# Side-chain requirements of a minibinder against a DUF98 domain-containing protein

The target was a DUF98 domain-containing protein from Nitrosopumilales.

Target sequence: MSISKLDENDIFLKKILDAPLGQVVTVLGENLNCKICIDLIEQNTPKPGTKFERKIVVSADGLPIIRAIIKFDRNQLPDLVVNELLQKRSLVGTILNRYSILNDKKVISANFDKSGKIFYRVYEIQSHGKILFEIEEEIKLDHLDLIRKKYYL

Starting binder sequence: MRITIYFRKEPKDIVAIMVEDTETGEKRFVVAPNGSTDPDDALEVFDTEADLRRFLRENGQKDGKN

In silico complex, binder last:
Amino acid sequence: MSISKLDENDIFLKKILDAPLGQVVTVLGENLNCKICIDLIEQNTPKPGTKFERKIVVSADGLPIIRAIIKFDRNQLPDLVVNELLQKRSLVGTILNRYSILNDKKVISANFDKSGKIFYRVYEIQSHGKILFEIEEEIKLDHLDLIRKKYYL
Amino acid sequence: MRITIYFRKEPKDIVAIMVEDTETGEKRFVVAPNGSTDPDDALEVFDTEADLRRFLRENGQKDGKN
């Protein structure tokens, strides 16, 4: 992601985009006076022998802000991490923190849609040069604007 | 799984979390350290949402604006 192409004066959006994996919810909650909800919509393997896909939605006061598809290969992750992912009871960032797995975000692509109302990112979560997760992320900027006008602290 | 997080400015050290197992409808209500989204980090556990909200009012009303 190239932060230099975004409004540098929009500190809230910058905090969301720069948040470590799993900390976007904390950023939202610290800056908005409303409930933040995270839904794990589904987690499956689209075809046998392919990567798992975990779909999540993050909402503020019932309005979807972020949709993400998190892709992972169970053969490329520690067994303890895979076991936690398959239970579907913890967020990916929580699992990595629980097992002290240091990681970095590497943005592969970042684009606005034609209207400028949706920001798309594809990024990787890497540890020691190994790709742990590939994440396709959609941020609904119009919904974010509505929420922050009402709830921004 | 559905996680609902109730953030408060005061006290800054905690966050309130409700976790719902969407397959069973079972809910857990906890207070955890600030920055946590993991109900297993719970500092306090409550039987109901009402008890959680009471705890937040009692701990947030002493001299705060929240």
């Amino acid at each position: 992601m190239s932060i230099s192409k975004l409004d540098e004066n929009d500190i809230f959006l910058k905090k969301i985009l720069d948040a470590p994996l799993g900390q976007v919810v904390t950023v939202l909650g610290e800056n908005l006076n409303c409930k933040i909800c995270i839904d794990l919509i589904e987690q499956n393997t689209p075809k046998p022998g392919t990567k798992f896909e975990r779909k999540i939605v993050v909402s503020a006061d019932g309005l979807p802000i972020i949709r993400a598809i998190i892709k992972f290969d169970r053969n490329q992750l520690p067994d303890l991490v895979v076991n936690e992912l398959l239970q579907k009871r913890s967020l990916v960032g929580t699992i990595l923190n629980r097992y002290s797995i240091l990681n970095d975000k590497k943005v592969i692509s970042a684009n606005f849609d034609k209207s400028g109302k949706i920001f798309y990112r594809v990024y990787e979560i890497q540890s020691h040069g190994k790709i742990l997760f590939e994440i396709e992320e959609e941020i609904k900027l119009d919904h974010l604007d509505l929420i922050r006008k009402k709830y921004y602290l | 799984m559905r996680i609902t997080i109730y953030f408060r400015k005061e006290p800054k050290d905690i966050v309130a979390i409700m976790v719902e197992d969407t397959e069973t409808g079972e809910k857990r209500f906890v207070v955890a350290p600030n920055g946590s989204t993991d109900p297993d980090d719970a500092l306090e556990v409550f039987d109901t949402e009402a008890d959680l909200r009471r705890f937040l009012r009692e701990n947030g009303q002493k001299d705060g604006k929240n």

All structures and outcomes described here were computational predictions, and none was tested experimentally.

## The binder loops at positions 9 and 35

Bearing the K9P mutation, the binder was predicted to bind about as strongly as the starting design, which served as the first baseline. Binder Lys9 had rested against target Leu153, whereas the proline found no steady partner. Elsewhere, binder Arg8 gained packing and a hydrogen bond at the backbone of target Gly29, and binder Glu23 formed a salt bridge with target Lys88. Binder Ile3, however, lost its packing against target Ile38, and binder Thr37 its hydrogen bond to target Thr94. These changes may have offset one another, and the mutation was not kept.

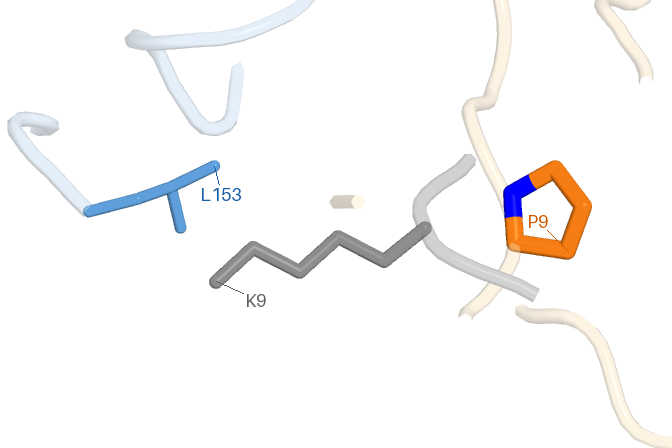
K9P is shown with target Leu153, with the old side chain in gray, the new one in orange and the target residue in blue. Here and below, any dashes link polar atoms that lie close in one sampled model; the text follows the consensus of the predictions, so the two can differ.

In the computational screen, G35L left binding essentially unchanged. Binder Gly35 had only grazed target Gln23 and Thr26, while the leucine settled against the hydrophobic target residues Val25 and Leu91, and the binder shifted its position. New contacts joined binder Met1, Ile5 and Thr37 to target Leu91, Ile36 and the Arg89 backbone, respectively. In exchange, binder Ile3 and Tyr6 stopped packing against target Ile38 and Lys35, and the hydrogen bond to target Thr94 disappeared. The added bulk apparently rearranged the interface without net benefit, so the baseline stood.

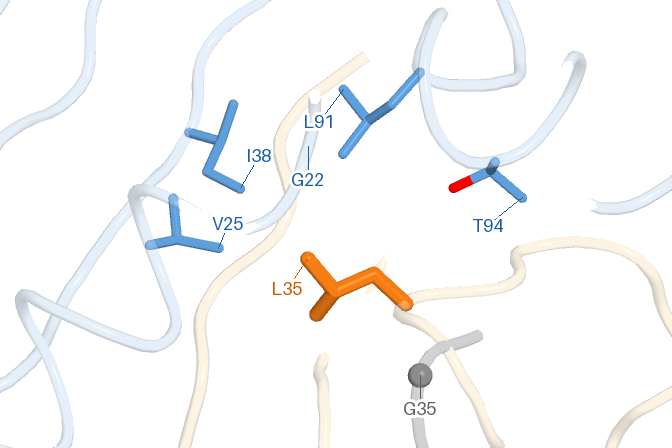
G35L is shown with target Gly22, Val25, Ile38, Leu91 and Thr94, with the old binder superimposed on the new pose.

## The second strand and the loop facing the target helix

M18I was likely a large improvement in binding. Neither methionine nor isoleucine at this position in the binder's second strand made steady contact with the target. Elsewhere, binder Asn34 gained a hydrogen bond to target Glu30, and binder Arg53 no longer lay near the like charge of target Lys35, although binder Ile5 lost its packing against target Val25. Because β-branched residues favor strands, isoleucine may have acted indirectly by steadying the binder's fold. This variant became the baseline.

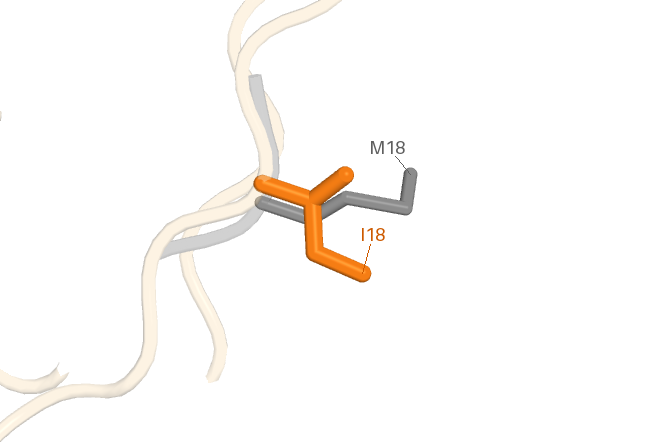
M18I is shown in close-up, with no target residue near enough to be drawn.

The predicted effect of N34L on binding was favorable. The asparagine in this binder loop had hydrogen-bonded to target Glu30. Leucine gave up that bond and instead lay against both Thr26 and Glu30, which sit one turn apart on a target helix. Even these polar residues offer methyl or methylene groups to a nonpolar neighbor, so leucine may simply have fitted the surface better than asparagine had. N34L was carried forward alongside M18I.

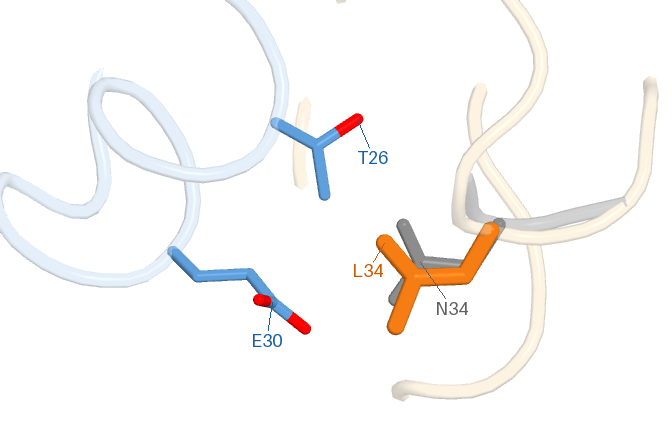
N34L is shown with target Thr26 and Glu30.

With V19L, predicted binding went down. Neither residue at this second-strand position of the binder touched the target consistently, and the only new contact, between binder Met1 and target Lys88, did not explain the decline. Leucine is larger than valine and lacks its β-branch, so it may have been less compatible with the binder's own sheet. Val19 was retained.

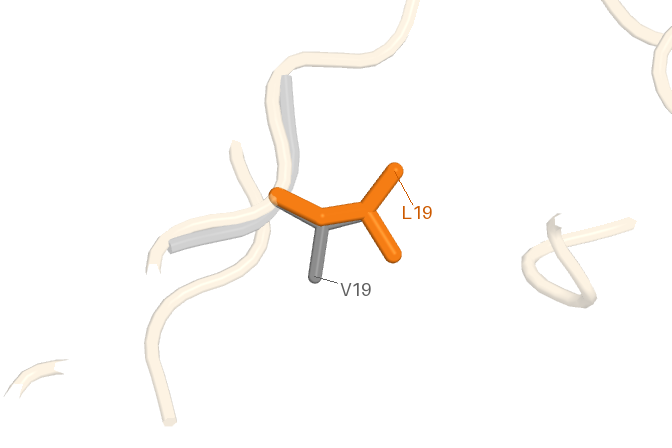
V19L is shown in close-up, with no target residue within drawing distance.

## The charged residues of the binder strands

R2I was expected to weaken binding greatly. In the binder's first strand, Arg2 had lain across target Cys37 and Asp39 and formed a salt bridge with the latter. Isoleucine still touched Asp39, but both the charge pairing and the contact with Cys37 were lost. Arginine probably suited this site because its long chain could cover the target strand while its positive tip met the carboxylate, a combination unavailable to a short, nonpolar side chain. The variant was discarded.

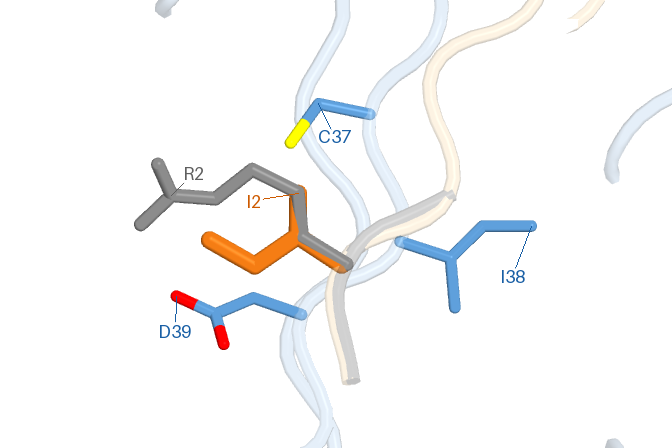
R2I is shown with target Cys37, Ile38 and Asp39.

Carrying D21E, the binder was predicted to bind far less strongly than the baseline. Asp21, in the binder's second strand, had formed a salt bridge with target Arg89. The glutamate variant could not be placed on the target with confidence, so its contacts could not be interpreted. Since the mutation preserved the charge and added only a methylene group, side-chain length or local geometry may have been critical, although the mechanism remained uncertain. Asp21 was kept.

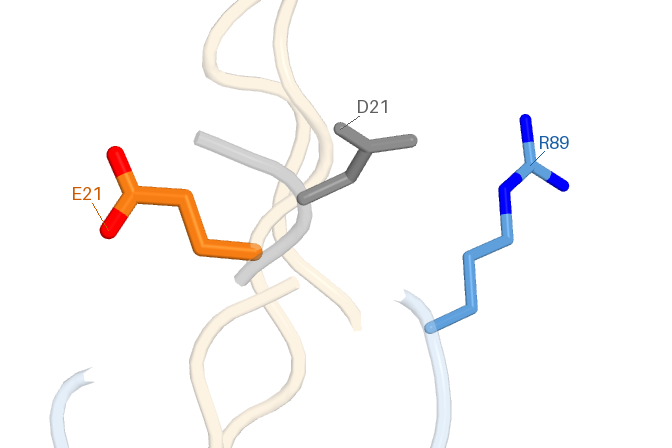
D21E is shown with target Arg89, with the variant superimposed on the pose of the earlier design.

## The loop following the first strand

When K9P was screened again, now on the M18I/N34L baseline, it was predicted to weaken binding. Both lysine and proline made only glancing contact with target Asn33, so the direct contacts did not account for the difference. None of the gains or losses that had accompanied this mutation in the starting design recurred. Proline restricts the backbone, and the cost of that restriction may have depended on how the rest of the binder sat, making the same mutation neutral in one background and harmful in another. Lys9 remained in place.

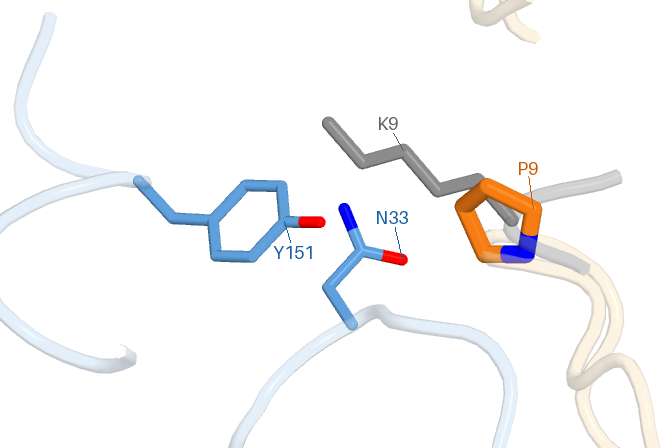
K9P is shown with target Asn33 and Tyr151.

F7L was likely a severe setback for binding. Binder Phe7, just beyond the first strand, had reached target Val25, Thr26 and Gly29 on the helix as well as Ile36 on the neighboring strand. Leucine retained only the contact with Gly29, and binder Leu34 also lost its packing against target Glu30. A glycine leaves a hollow in a helix surface, and the broad aromatic ring presumably filled this space and bridged helix and strand in a way that the smaller leucine could not. The baseline kept Phe7.

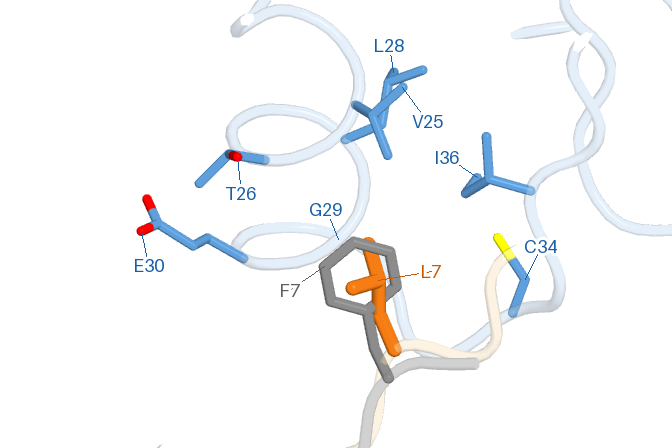
F7L is shown with target Val25, Thr26, Leu28, Gly29, Glu30, Cys34 and Ile36.

## The C-terminal tail and the margins of the interface

For Q61F, the computed effect on binding was favorable. Position 61 lay in the binder's C-terminal loop, where neither glutamine nor phenylalanine held a steady contact with the target, and the interface therefore offered no explanation. The ring might have helped to order the tail against the binder itself, but this was conjecture. The mutation was adopted, making M18I/N34L/Q61F the baseline.

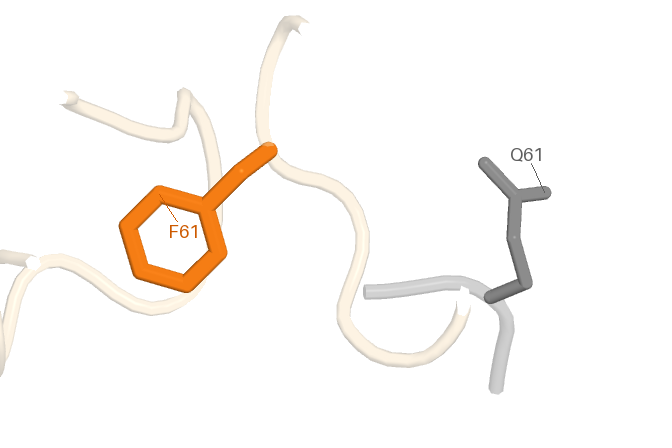
Q61F is shown with the old binder superimposed on the new pose and no target residue near enough to be drawn.

With N66Y, predicted binding stayed about where it was. The binder's C-terminal residue had no stable target partner either before or after the mutation. An aromatic side chain at the end of the chain apparently found nothing useful to cover, and the mutation was not carried forward.

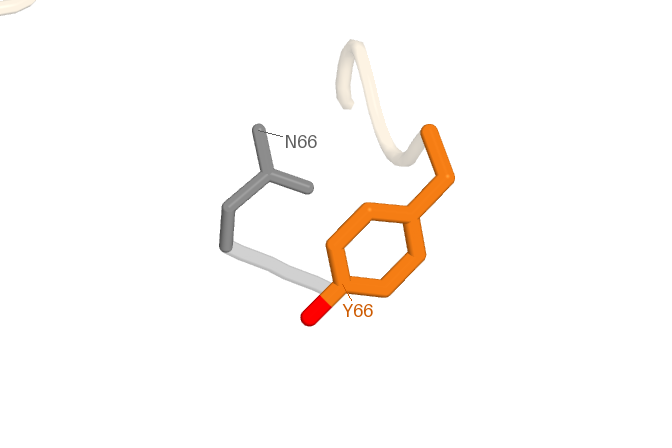
N66Y is shown with the old binder overlaid on the new pose and no target residue within drawing distance.

K62H was expected to leave binding much as it was. Lys62, in the binder's tail, had formed a salt bridge with target Asp61, whereas histidine lay against target Asn33 and hydrogen-bonded to it. Salt bridges on flexible loops often contribute little, because water competes for both charges, so one polar interaction may have replaced another of similar value. The baseline was unchanged.

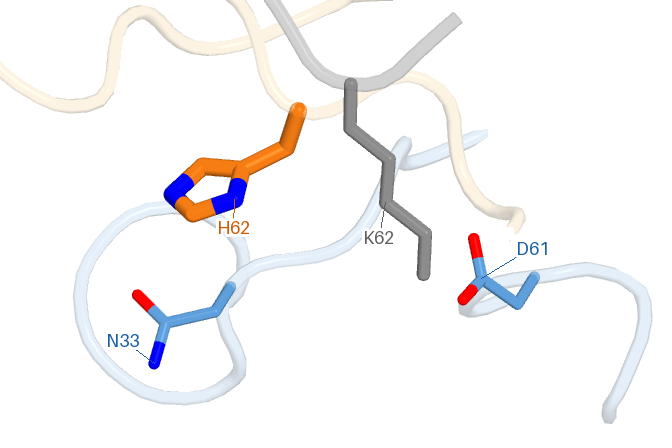
K62H is shown with target Asn33 and Asp61.

Bearing K65P, the binder showed essentially the same modelled binding strength. Binder Lys65 had made no steady contact, and the proline only brushed target Asp61. Neither the positive charge nor the backbone freedom of this tail position seemed to matter much to the interface, and the lysine was retained.

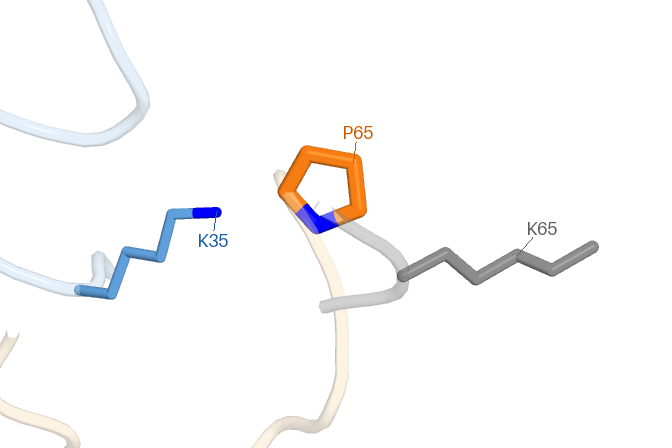
K65P is shown with target Lys35, with the old binder superimposed on the new pose.

The screen predicted no appreciable change in binding for Y6W. Tyrosine and tryptophan at this position in the binder's first strand both rested against target Lys35, consistent with the tendency of aromatic rings to lie along lysine side chains. The larger ring gained no further partner, and binder Thr37 lost its contact with target Val25. Either ring appeared adequate, and Tyr6 stayed in the baseline.

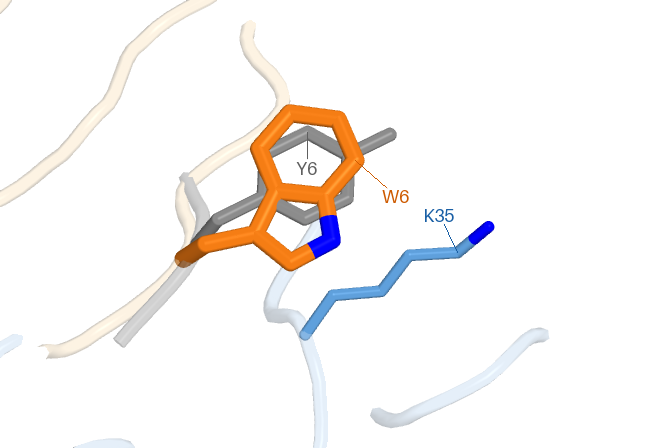
Y6W is shown with target Lys35.

K62T was likely neutral for binding. The salt bridge from binder Lys62 to target Asp61 was again removed, and this time only marginal contacts with target Asn33 and Cys34 took its place. Taken with the histidine variant, this suggested that the bridge was dispensable even without a substantial replacement. The threonine was not adopted.

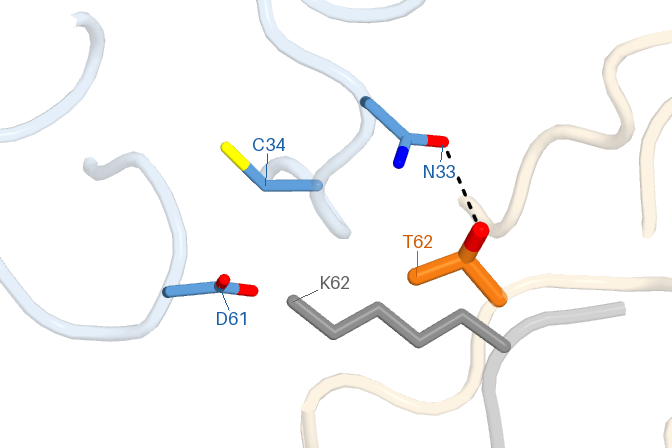
K62T is shown with target Asn33, Cys34 and Asp61.

The predicted effect of L34S on binding was negligible. Binder Leu34 had covered target Thr26 and Glu30, whereas serine hydrogen-bonded to Glu30, and binder Phe7 gained contact with that same residue. These interactions may have compensated for the lost leucine packing. The earlier advantage of leucine over asparagine was therefore probably not a matter of hydrophobicity alone, since a small polar residue did about as well in this later background. Leu34 was kept.

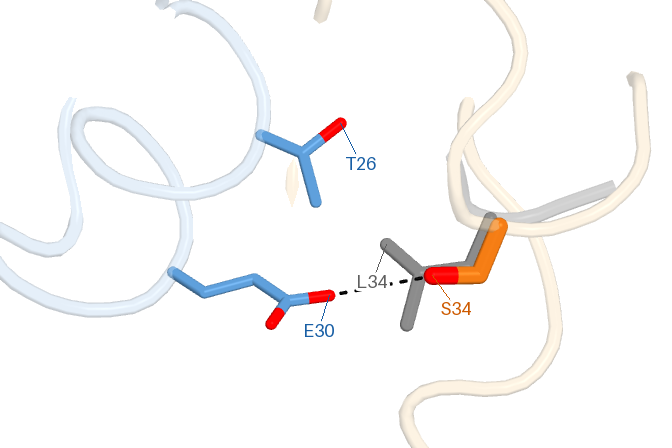
L34S is shown with target Thr26 and Glu30.

## The interface as a whole

The best design was M18I/N34L/Q61F, which was predicted to bind far more strongly than the starting design and had a confidently modelled interface.

Final binder sequence: MRITIYFRKEPKDIVAIIVEDTETGEKRFVVAPLGSTDPDDALEVFDTEADLRRFLRENGFKDGKN

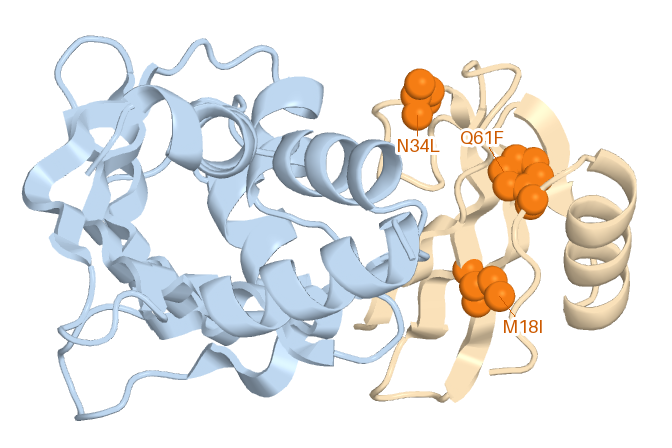
The final complex is shown with the target in pale blue, the binder in pale orange and the side chains changed by M18I/N34L/Q61F as orange spheres.

The predictions favored a binder whose first strand paired with a target strand, through backbone hydrogen bonds from binder Met1, Ile3 and Ile5 to target Leu40, Ile38 and Ile36, respectively. The nonpolar side chains of these binder residues covered target Leu40, Leu91 and Val25. Acidic binder loops complemented nearby positive charges, with Glu23 meeting target Lys88, and Asp38 and Asp40 meeting target Arg98. None of these binder positions was mutated, so their roles were inferred from the modelled structure alone.

The predicted gains came from isoleucine at binder position 18 and phenylalanine at 61, neither in steady contact with the target, and from leucine at 34, where serine later served about equally well. Binder position 6 accepted either aromatic residue examined, position 35 tolerated leucine in the starting design, and tail positions 62, 65 and 66 were indifferent to the mutations tried.

Above all, the predictions favored keeping a large aromatic ring at binder position 7 over target Gly29, a long positive side chain at position 2 against target Asp39, and the short acidic aspartate at position 21 opposite target Arg89. They argued against isoleucine at binder position 2, proline at position 9, and the seemingly conservative mutations F7L, V19L and D21E, each of which preserved hydrophobicity or charge yet weakened predicted binding.